Tuning a minibinder against a DUF982 domain-containing protein

The binder covers a surface formed by loops and short stretches of helix on a DUF982 domain-containing protein from Alphaproteobacteria. This surface mixes nonpolar side chains, charged groups and exposed backbone, and the 93-residue binder meets it with its third and fourth helices and the loop between them. All structures and outcomes here are computed predictions, not measurements.

Target sequence: MAEHAIHPPIHLVTHPDEPVRSLEAAAKVIRRHAGDQLDRKAEHVLHQIKSAATLEQAEAAGKTFRAWAEAEGLLLVPPEDRKRA

Starting binder: MAKTRRERERDERAEREMLRIVRRMSKEQLMRVAERAGLSPHRQEIFREAIERAEAAGYDVQYYALRFLVAQFRKLYPGASLDELLRIVEEVA

Predicted structure:
């Protein structure tokens, strides 16, 4: 099942205090964000997550999830100047 | 699909200008931008929750709000210039 860890954890604006640390958590994020309108990209990421059996497959799924989150504008990426200004 | 260098530079300028304006916006104004940009009710709900949670956690709400709006606008209107989103931001401001 999707119990594989995600390293490093992925930080999202919708859950700033709860970074995504597993493929299971990633799948929950996708379903919550998509609601009842899963697009093909979200379906692809969910399939990769659910199909991941090896460490290599899990790492690929995590990378695909991160790319999805970035494309959706959910990725919490602190700008370098934010912390110093 | 593929944007030219000139189009990329125009979009980058629009995004910088939008951030300058968005810095002064309330949460209600940000939600109005999302509505006028055509985000679905579900995406508006996600946006509102993200704003509220980021604020509670002490993150730069306006910065992340703009990042979300730009990402969703690009998905809704893949060929459109960010000048169109900037126009909406200017009208709401």
């Amino acid at each position: 099942m999707a119990e594989h860890a995600i390293h490093p954890p992925i930080h999202l604006v919708t859950h700033p205090d709860e970074p995504v640390r597993s493929l299971e958590a990633a799948a929950k994020v996708i379903r919550r964000h998509a609601g009842d309108q899963l697009d093909r990209k979200a379906e692809h990421v969910l399939h990769q997550i659910k199909s991941a059996a090896t460490l290599e497959q899990a790492e690929a799924a995590g990378k695909t999830f991160r790319a999805w989150a970035e494309a959706e504008g959910l990725l919490l990426v602190p700008p370098e100047d934010r912390k110093r200004a | 699909m593929a944007k030219t260098r000139r189009e990329r530079e125009r979009d980058e300028r629009a995004e910088r200008e939008m951030l300058r304006i968005v810095r002064r916006m309330s949460k209600e104004q940000l939600m109005r931008v999302a509505e006028r940009a055509g985000l679905s009710p579900h995406r508006q709900e996600i946006f509102r929750e993200a704003i509220e949670r980021a604020e509670a956690a002490g993150y730069d709400v306006q910065y992340y709000a703009l990042r979300f709006l730009v990402a969703q606008f690009r998905k809704l209107y893949p060929g459109a210039s960010l000048d169109e989103l900037l126009r909406i931001v200017e009208e709401v401001a």

Every replacement is made in the binder. Each variant is built on and compared with the baseline, the best design so far.

1. R43K and A50V in helix 3 come with Y64Q in helix 4. Arg43 hydrogen-bonds to the backbone of target His33, Ala50 touches target Val13 and Thr14, and Tyr64 lies against target Val13, Leu76 and Val77, bonding to the Val77 backbone. Which is predicted to bind more strongly, variant or baseline? Result: The baseline. Lys43 adds a salt bridge to target Glu72, but Val50 and Gln64 touch only target Val13. Losing the tyrosine's contacts may be the cost, though that replacement is not isolated.

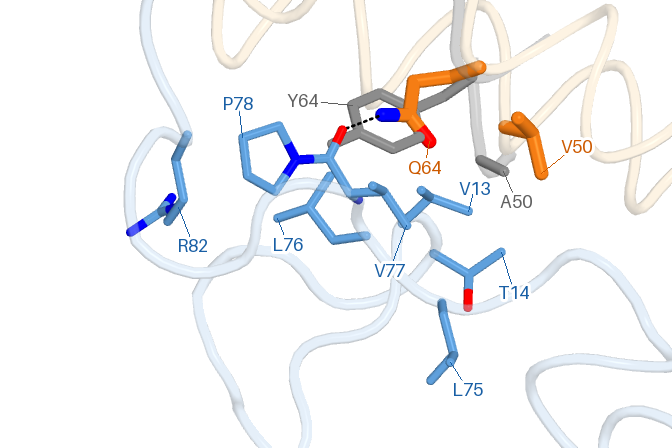
Y64Q and A50V near target Val13, Leu76 and Val77, with old side chains gray, new ones orange and target residues blue. In every panel, a dashed line is a polar contact in that particular model; the text follows the consensus of the predictions, so the two can differ.

2. A50V alone enlarges the alanine beside target Val13 and Thr14. Does this variant show enhanced predicted affinity? Result: No, comparable, and it is not kept. Val50 touches target Val13, while binder Glu49 and Arg53 settle against target Thr14. The contacts seem to be redistributed without net benefit.

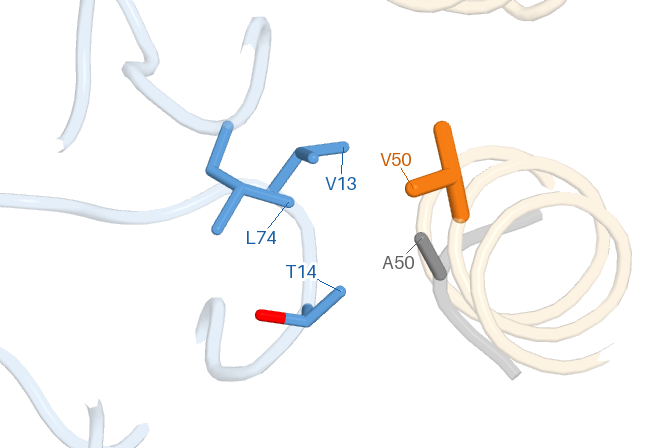
A50V beside target Val13, Thr14 and Leu74.

3. A50I changes the same alanine, D60G removes a loop side chain touching target Arg82, and F68P replaces a helix 4 ring lying against target His33 and Leu74. Would these likely compromise the binder's hold? Result: Yes, the predicted loss is large. Ile50 keeps the alanine's partners, Gly60 has no stable contact, and Pro68 reaches only target Gly73. Proline gives up the aromatic surface and tends to disrupt helices, making it a plausible contributor.

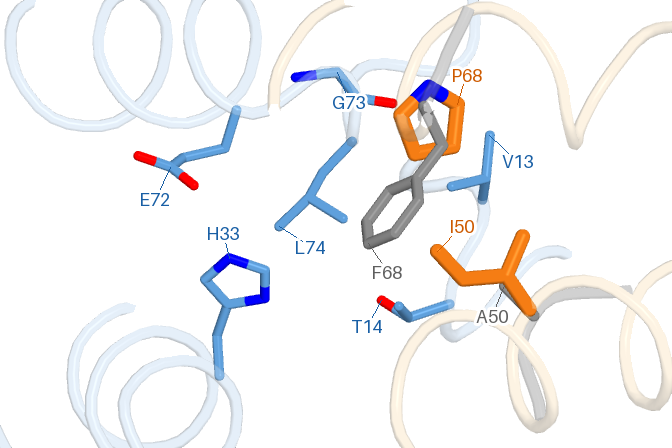
F68P and A50I with target Val13, His33, Gly73 and Leu74.

4. R53E reverses the charge of a helix 3 residue that bonds to the backbone of target Thr14 and touches target Pro16. What is the effect on predicted affinity? Result: None discernible, so the baseline stands. Glu53 loses the hydrogen bond but rests against both target residues, suggesting that neither that bond nor the positive charge is essential.

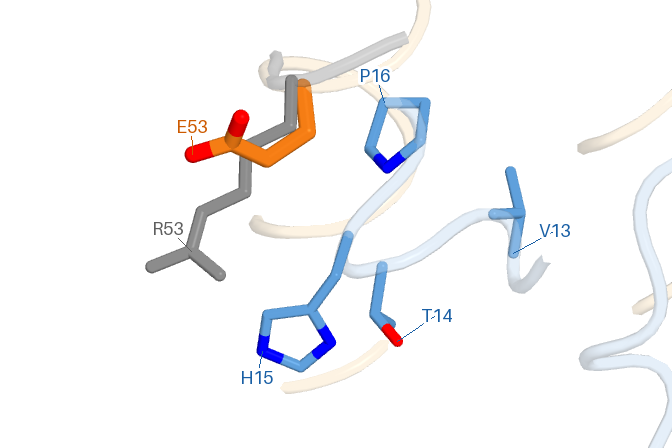
R53E beside target Thr14 and Pro16.

5. R53E now comes with D60E, at the contact with target Arg82, and Y64W, at the tyrosine spanning target Val13, Leu76 and Val77. Which design has the stronger modelled binding? Result: The baseline, by far. Glu53 touches target Pro16, Glu60 lacks a lasting partner, and Trp64 retains only target Val13. Since R53E alone is neutral, suspicion falls on the other replacements, especially the one that forfeits the bond to target Val77.

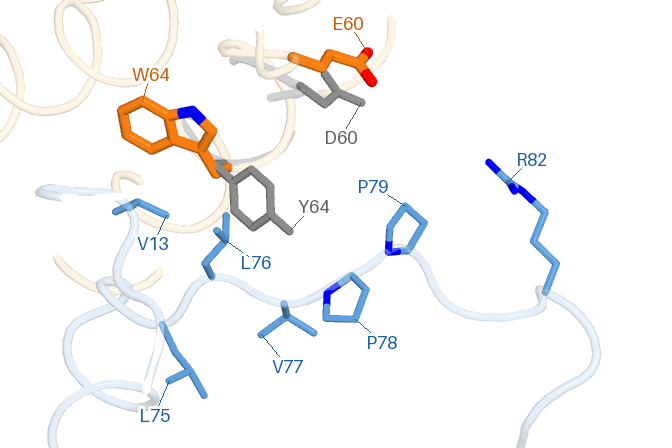
Y64W and D60E near target Val13, Val77 and Arg82.

6. R43K is combined with Y59R and R67H. Arg43 engages target His33, loop residue Tyr59 leans on target Pro16 and Leu76, and Arg67 in helix 4 skims target Gly73, Leu75 and Val77. Is predicted affinity enhanced? Result: No, diminished. Lys43 preserves the arginine's contacts and His67 meets target Gly73, but Arg59 only brushes the surface, and binder Ala50 leaves target Val13. An aromatic ring probably suits the nonpolar proline and leucine better than a flexible, charged chain does.

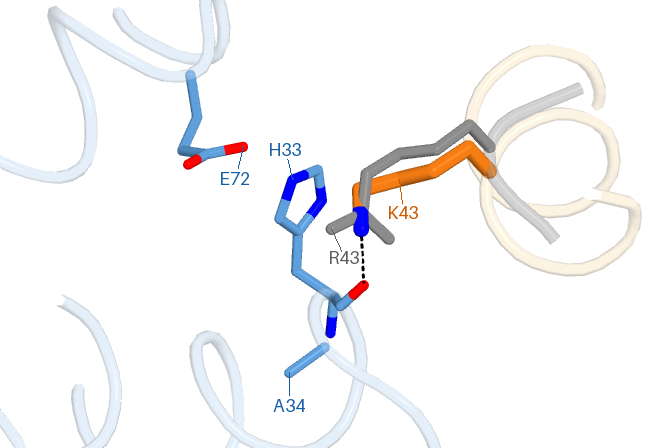
R43K near target His33, Ala34 and Glu72.

7. A50V and R53E, facing target Val13, Thr14 and Pro16, are joined by F68Y, which adds a hydroxyl to the ring against target His33 and Leu74. Would they likely compromise the hold? Result: Unlikely; it is predicted to tighten, and this variant becomes the baseline. Val50 touches target Val13, Glu53 meets target Thr14 and Pro16, and Tyr68 lies on target Leu74. These contacts do not explain the gain. A50V and R53E are each neutral alone, so either the tyrosine or the combination could be responsible.

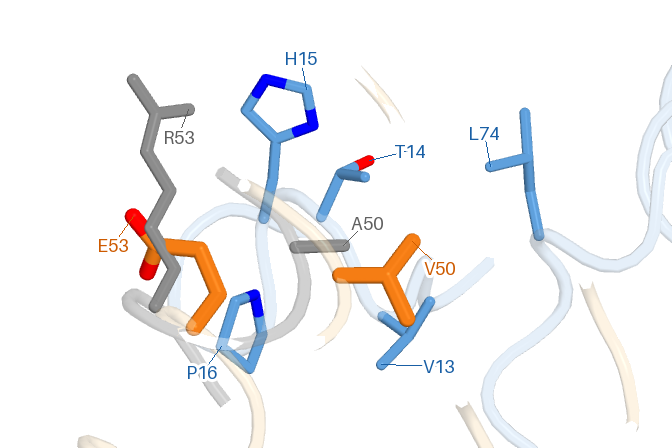
R53E and A50V along target Val13, Thr14 and Pro16.

8. A54V enlarges a helix 3 alanine that scarcely reaches target Val13. How does computed affinity respond? Result: It increases, and A54V is carried forward. Val54 now sits firmly against target Val13. Its extra methyl groups probably fill a small gap and shield nonpolar surface from water.

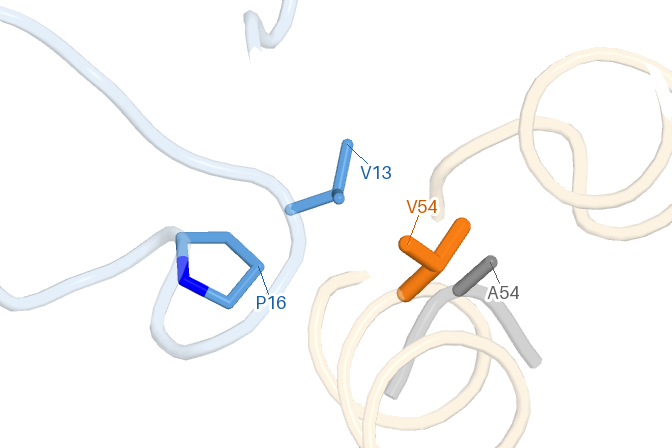
A54V beside target Val13 and Pro16.

9. A57G in helix 3 accompanies Y63W and Q72N in helix 4. Ala57 touches target Pro16, Tyr63 grazes target Val77 and Arg82, and Gln72 hydrogen-bonds to the backbone and side chain of target Glu72. Which is expected to bind more strongly, variant or baseline? Result: The baseline, by a wide margin. Gly57 and Trp63 make no lasting contact and Asn72 hardly reaches target Glu72, although binder Arg43 gains a salt bridge there. Shortening the side chains at binder positions 57 and 72 may account for the loss.

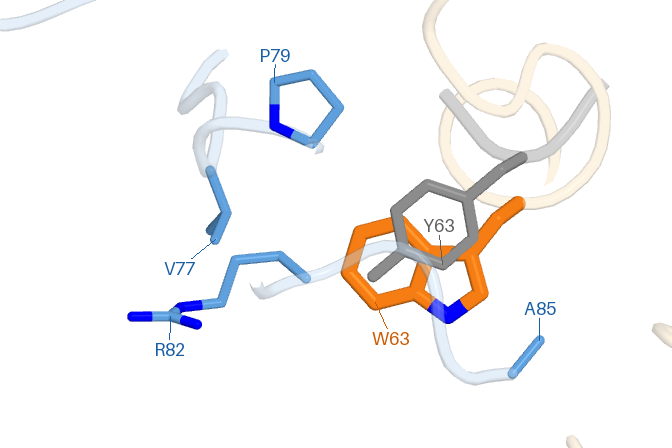
Y63W near target Val77, Pro79 and Arg82.

10. Q72M alone exchanges the amide bonded to target Glu72 for a nonpolar side chain of similar length. Does modelled affinity improve? Result: No, it is diminished. Met72 still touches the glutamate but loses the hydrogen bonds, which suggests that this position needs polar chemistry as well as reach.

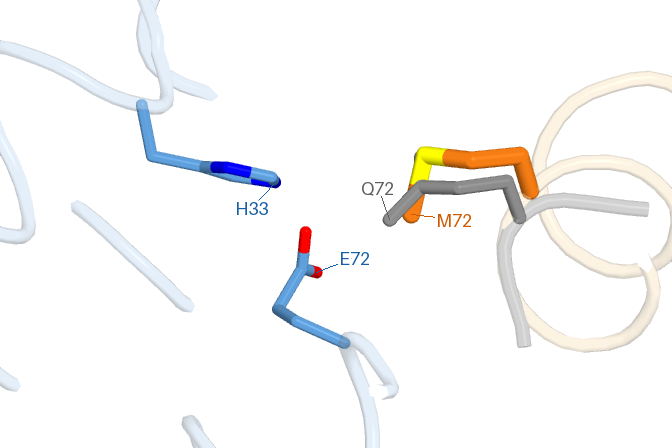
Q72M with target His33 and Glu72.

11. V50F puts an aromatic ring in place of a valine resting on target Val13. Would this likely weaken the hold? Result: Yes, the prediction is far worse. No reliable bound arrangement emerges, so new contacts cannot be described. A space that accepts alanine or valine is probably too tight for phenylalanine.

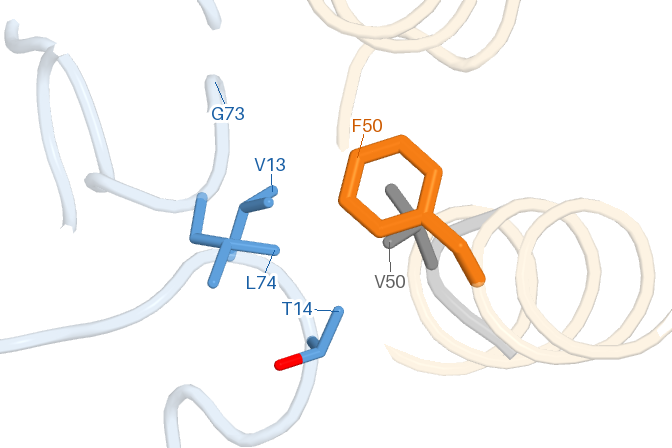
V50F with target Val13, Thr14, Gly73 and Leu74.

12. V54D places a carboxylate at the other binder valine touching target Val13. What happens to predicted affinity? Result: It decreases. Aspartate maintains that contact, but binder Glu53 loses target Pro16. Holding a charge against a nonpolar side chain probably costs hydration without supplying a compensating partner.

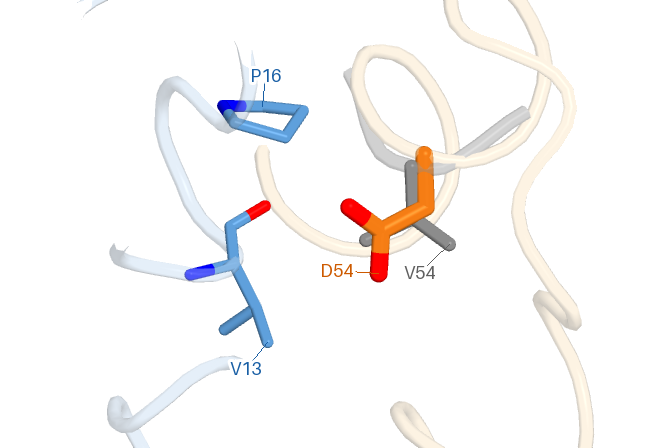
V54D beside target Val13 and Pro16.

13. A57G, Y59Q and D60H alter the end of helix 3 and the following loop. Ala57 and Tyr59 share target Pro16, Tyr59 also meets target Leu76, and Asp60 has no stable contact in this baseline. Which design is computed to bind more strongly? Result: The baseline, by a large margin. Gly57 and His60 find no consistent partner, and Gln59 only grazes target Leu76. Uncovering the target's proline is a likely cause, though the replacements cannot be separated.

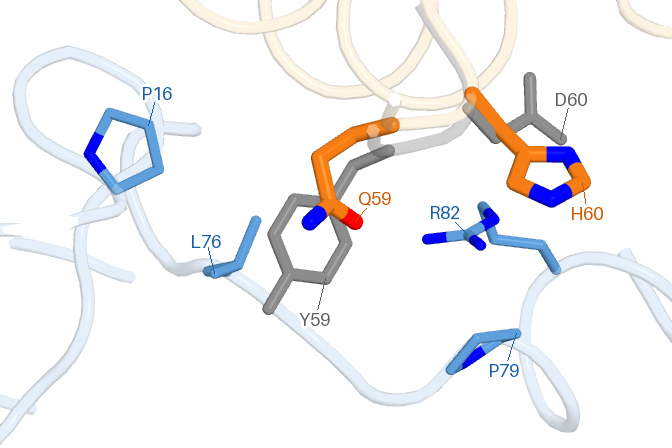
Y59Q and D60H near target Pro16, Leu76 and Arg82.

14. V54I enlarges a valine against target Val13, R67E reverses a charge close to target Gly73, Leu75 and Val77, and Q72L replaces the amide bonded to target Glu72. Is predicted affinity enhanced? Result: No, greatly diminished. Ile54 and Leu72 still touch their partners, and salt bridges link binder Glu67 to target Arg82 and binder Arg43 to target Glu72. However, the glutamine's hydrogen bonds vanish, as do those from binder His42 and Arg43 to the backbone of target Arg32 and His33, respectively. The new charge pairs apparently cannot compensate.

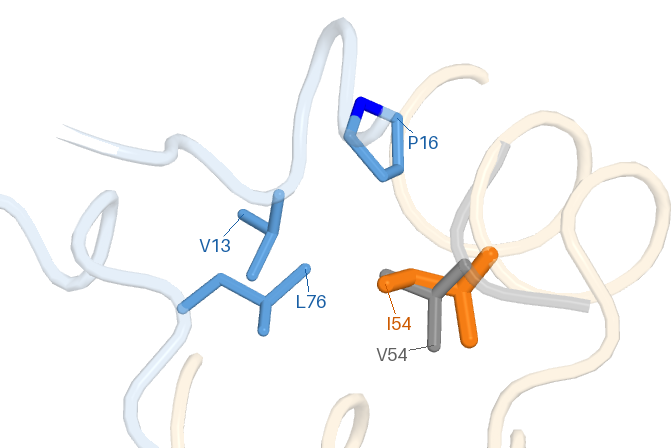
V54I with target Val13, Pro16 and Leu76.

15. Y63L, Y64N and Y68F replace three tyrosines in helix 4. Tyr63 skims target Val77 and Arg82, while Tyr64 touches target Val13, Leu76 and Val77 and bonds to the Val77 backbone. Tyr68 rests on target Leu74 and, in this baseline, bonds to target His33. Would these replacements likely compromise the hold? Result: Unlikely; the modelled hold tightens, and all three enter the baseline. Binder Leu63 and Arg67 close against target Val77, and Phe68 lies on target His33 and Leu74. Asn64 touches target Val13 and Val77 and keeps the backbone bond that glutamine and tryptophan lose. A snugger fit around target Val77 may explain the gain, but no single replacement can be credited.

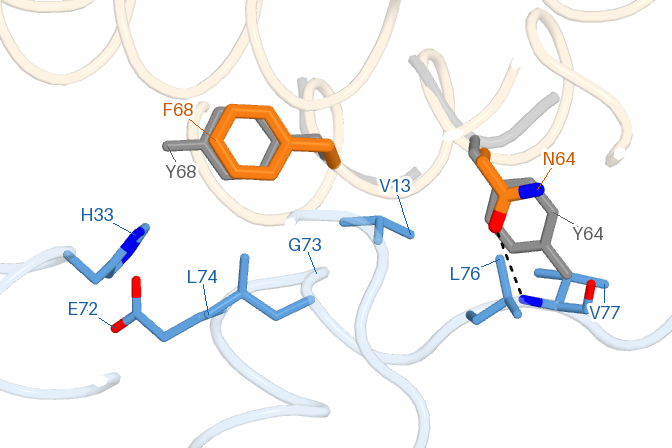
Y64N and Y68F among target Val13, His33, Leu74 and Val77.

16. V50Y, V54W and A57R put large side chains along helix 3, where the valines touch target Val13 and the alanine touches target Pro16. What is the effect on computed affinity? Result: It falls sharply. The variant cannot be placed on the target with confidence. Crowding is a reasonable inference, since an aromatic ring at binder position 50 has a similar effect alone.

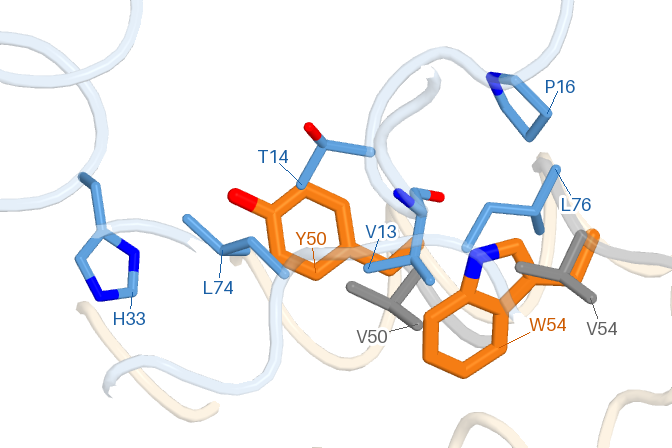
V50Y and V54W, with the variant laid onto the earlier design's pose, near target Val13, Thr14 and Pro16.

17. E49Q, V50S and N64A change a helix 3 glutamate now paired with target Arg32, a valine on target Val13, and the asparagine bonded to target Val77. Which is predicted to bind more strongly, variant or baseline? Result: The baseline. Gln49 trades the salt bridge for a bond to the backbone of target Thr14, and Ser50 still touches target Val13. Ala64 loses target Val77, and binder Phe68 shifts from target His33 toward Gly73. The missing salt bridge and the missing Val77 bond could both contribute.

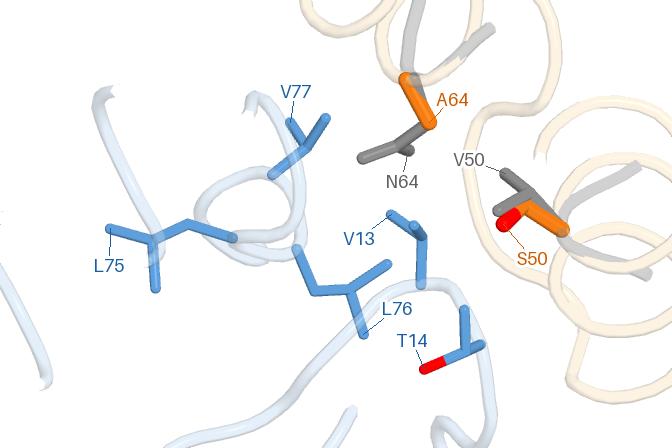
N64A and V50S near target Val13, Thr14 and Val77.

18. R67M removes the charge from a long helix 4 side chain lying against target Val77. Does the variant show enhanced predicted affinity? Result: No, comparable, and the baseline stays. Met67 only brushes target Gly73 and Val77, suggesting that the arginine's contact contributes little.

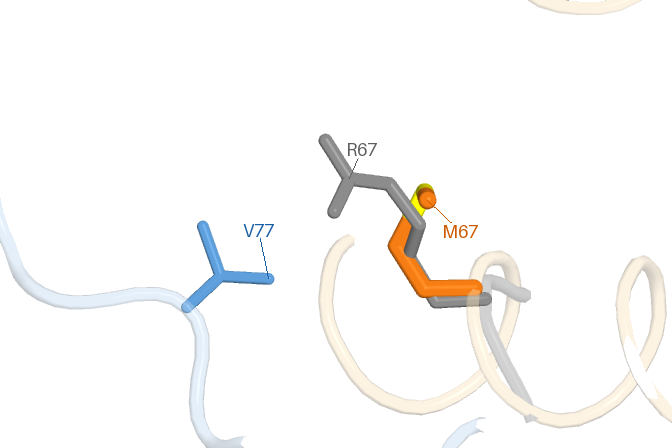
R67M beside target Val77.

The best design overall is variant 15, which differs from the start by A50V, R53E, A54V, Y63L and Y64N, with binder position 68 back to phenylalanine. It is predicted to bind far better than the starting binder, and its interface is modelled with confidence.

Final binder: MAKTRRERERDERAEREMLRIVRRMSKEQLMRVAERAGLSPHRQEIFREVIEEVEAAGYDVQLNALRFLVAQFRKLYPGASLDELLRIVEEVA

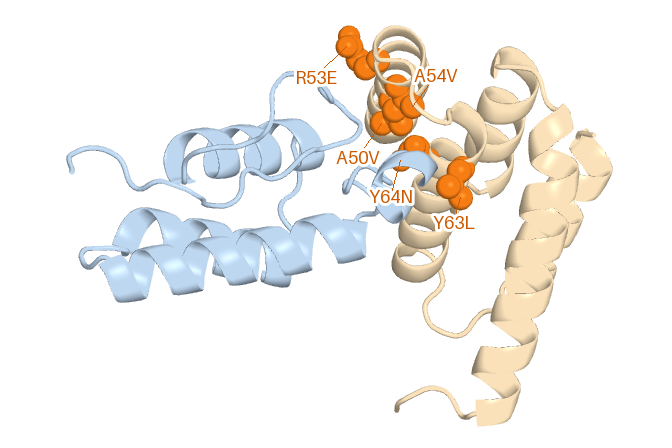
The whole final complex, with the target pale blue, the binder pale orange and side chains that differ from the start as orange spheres.

The predictions favor compact nonpolar side chains facing target Val13 and Pro16: valine at binder position 54, alanine or valine at 50, and alanine at 57, with the ring of Tyr59 alongside. Val54 has the clearest support, because it helps as a single replacement. On helix 4, they favor Leu63 against target Val77, an aromatic ring at 68 against target Leu74, and a residue at 64, such as asparagine, that bonds to the target's Val77 backbone. These helix 4 preferences, like those at 57 and 59, are inferred from combined replacements.

Among polar contacts, the predictions favor keeping binder Gln72 bonded to target Glu72. The best design also retains binder His42 and Arg43 on the backbone around target His33, and binder Lys75 paired with target Asp39 and Glu72, though none is tested alone. Binder positions 53 and 67 appear more forgiving. The changes to avoid are aromatic bulk at 50, negative charge at 54 and loss of hydrogen bonding at 72, and probably also glycine at 57 and proline at 68.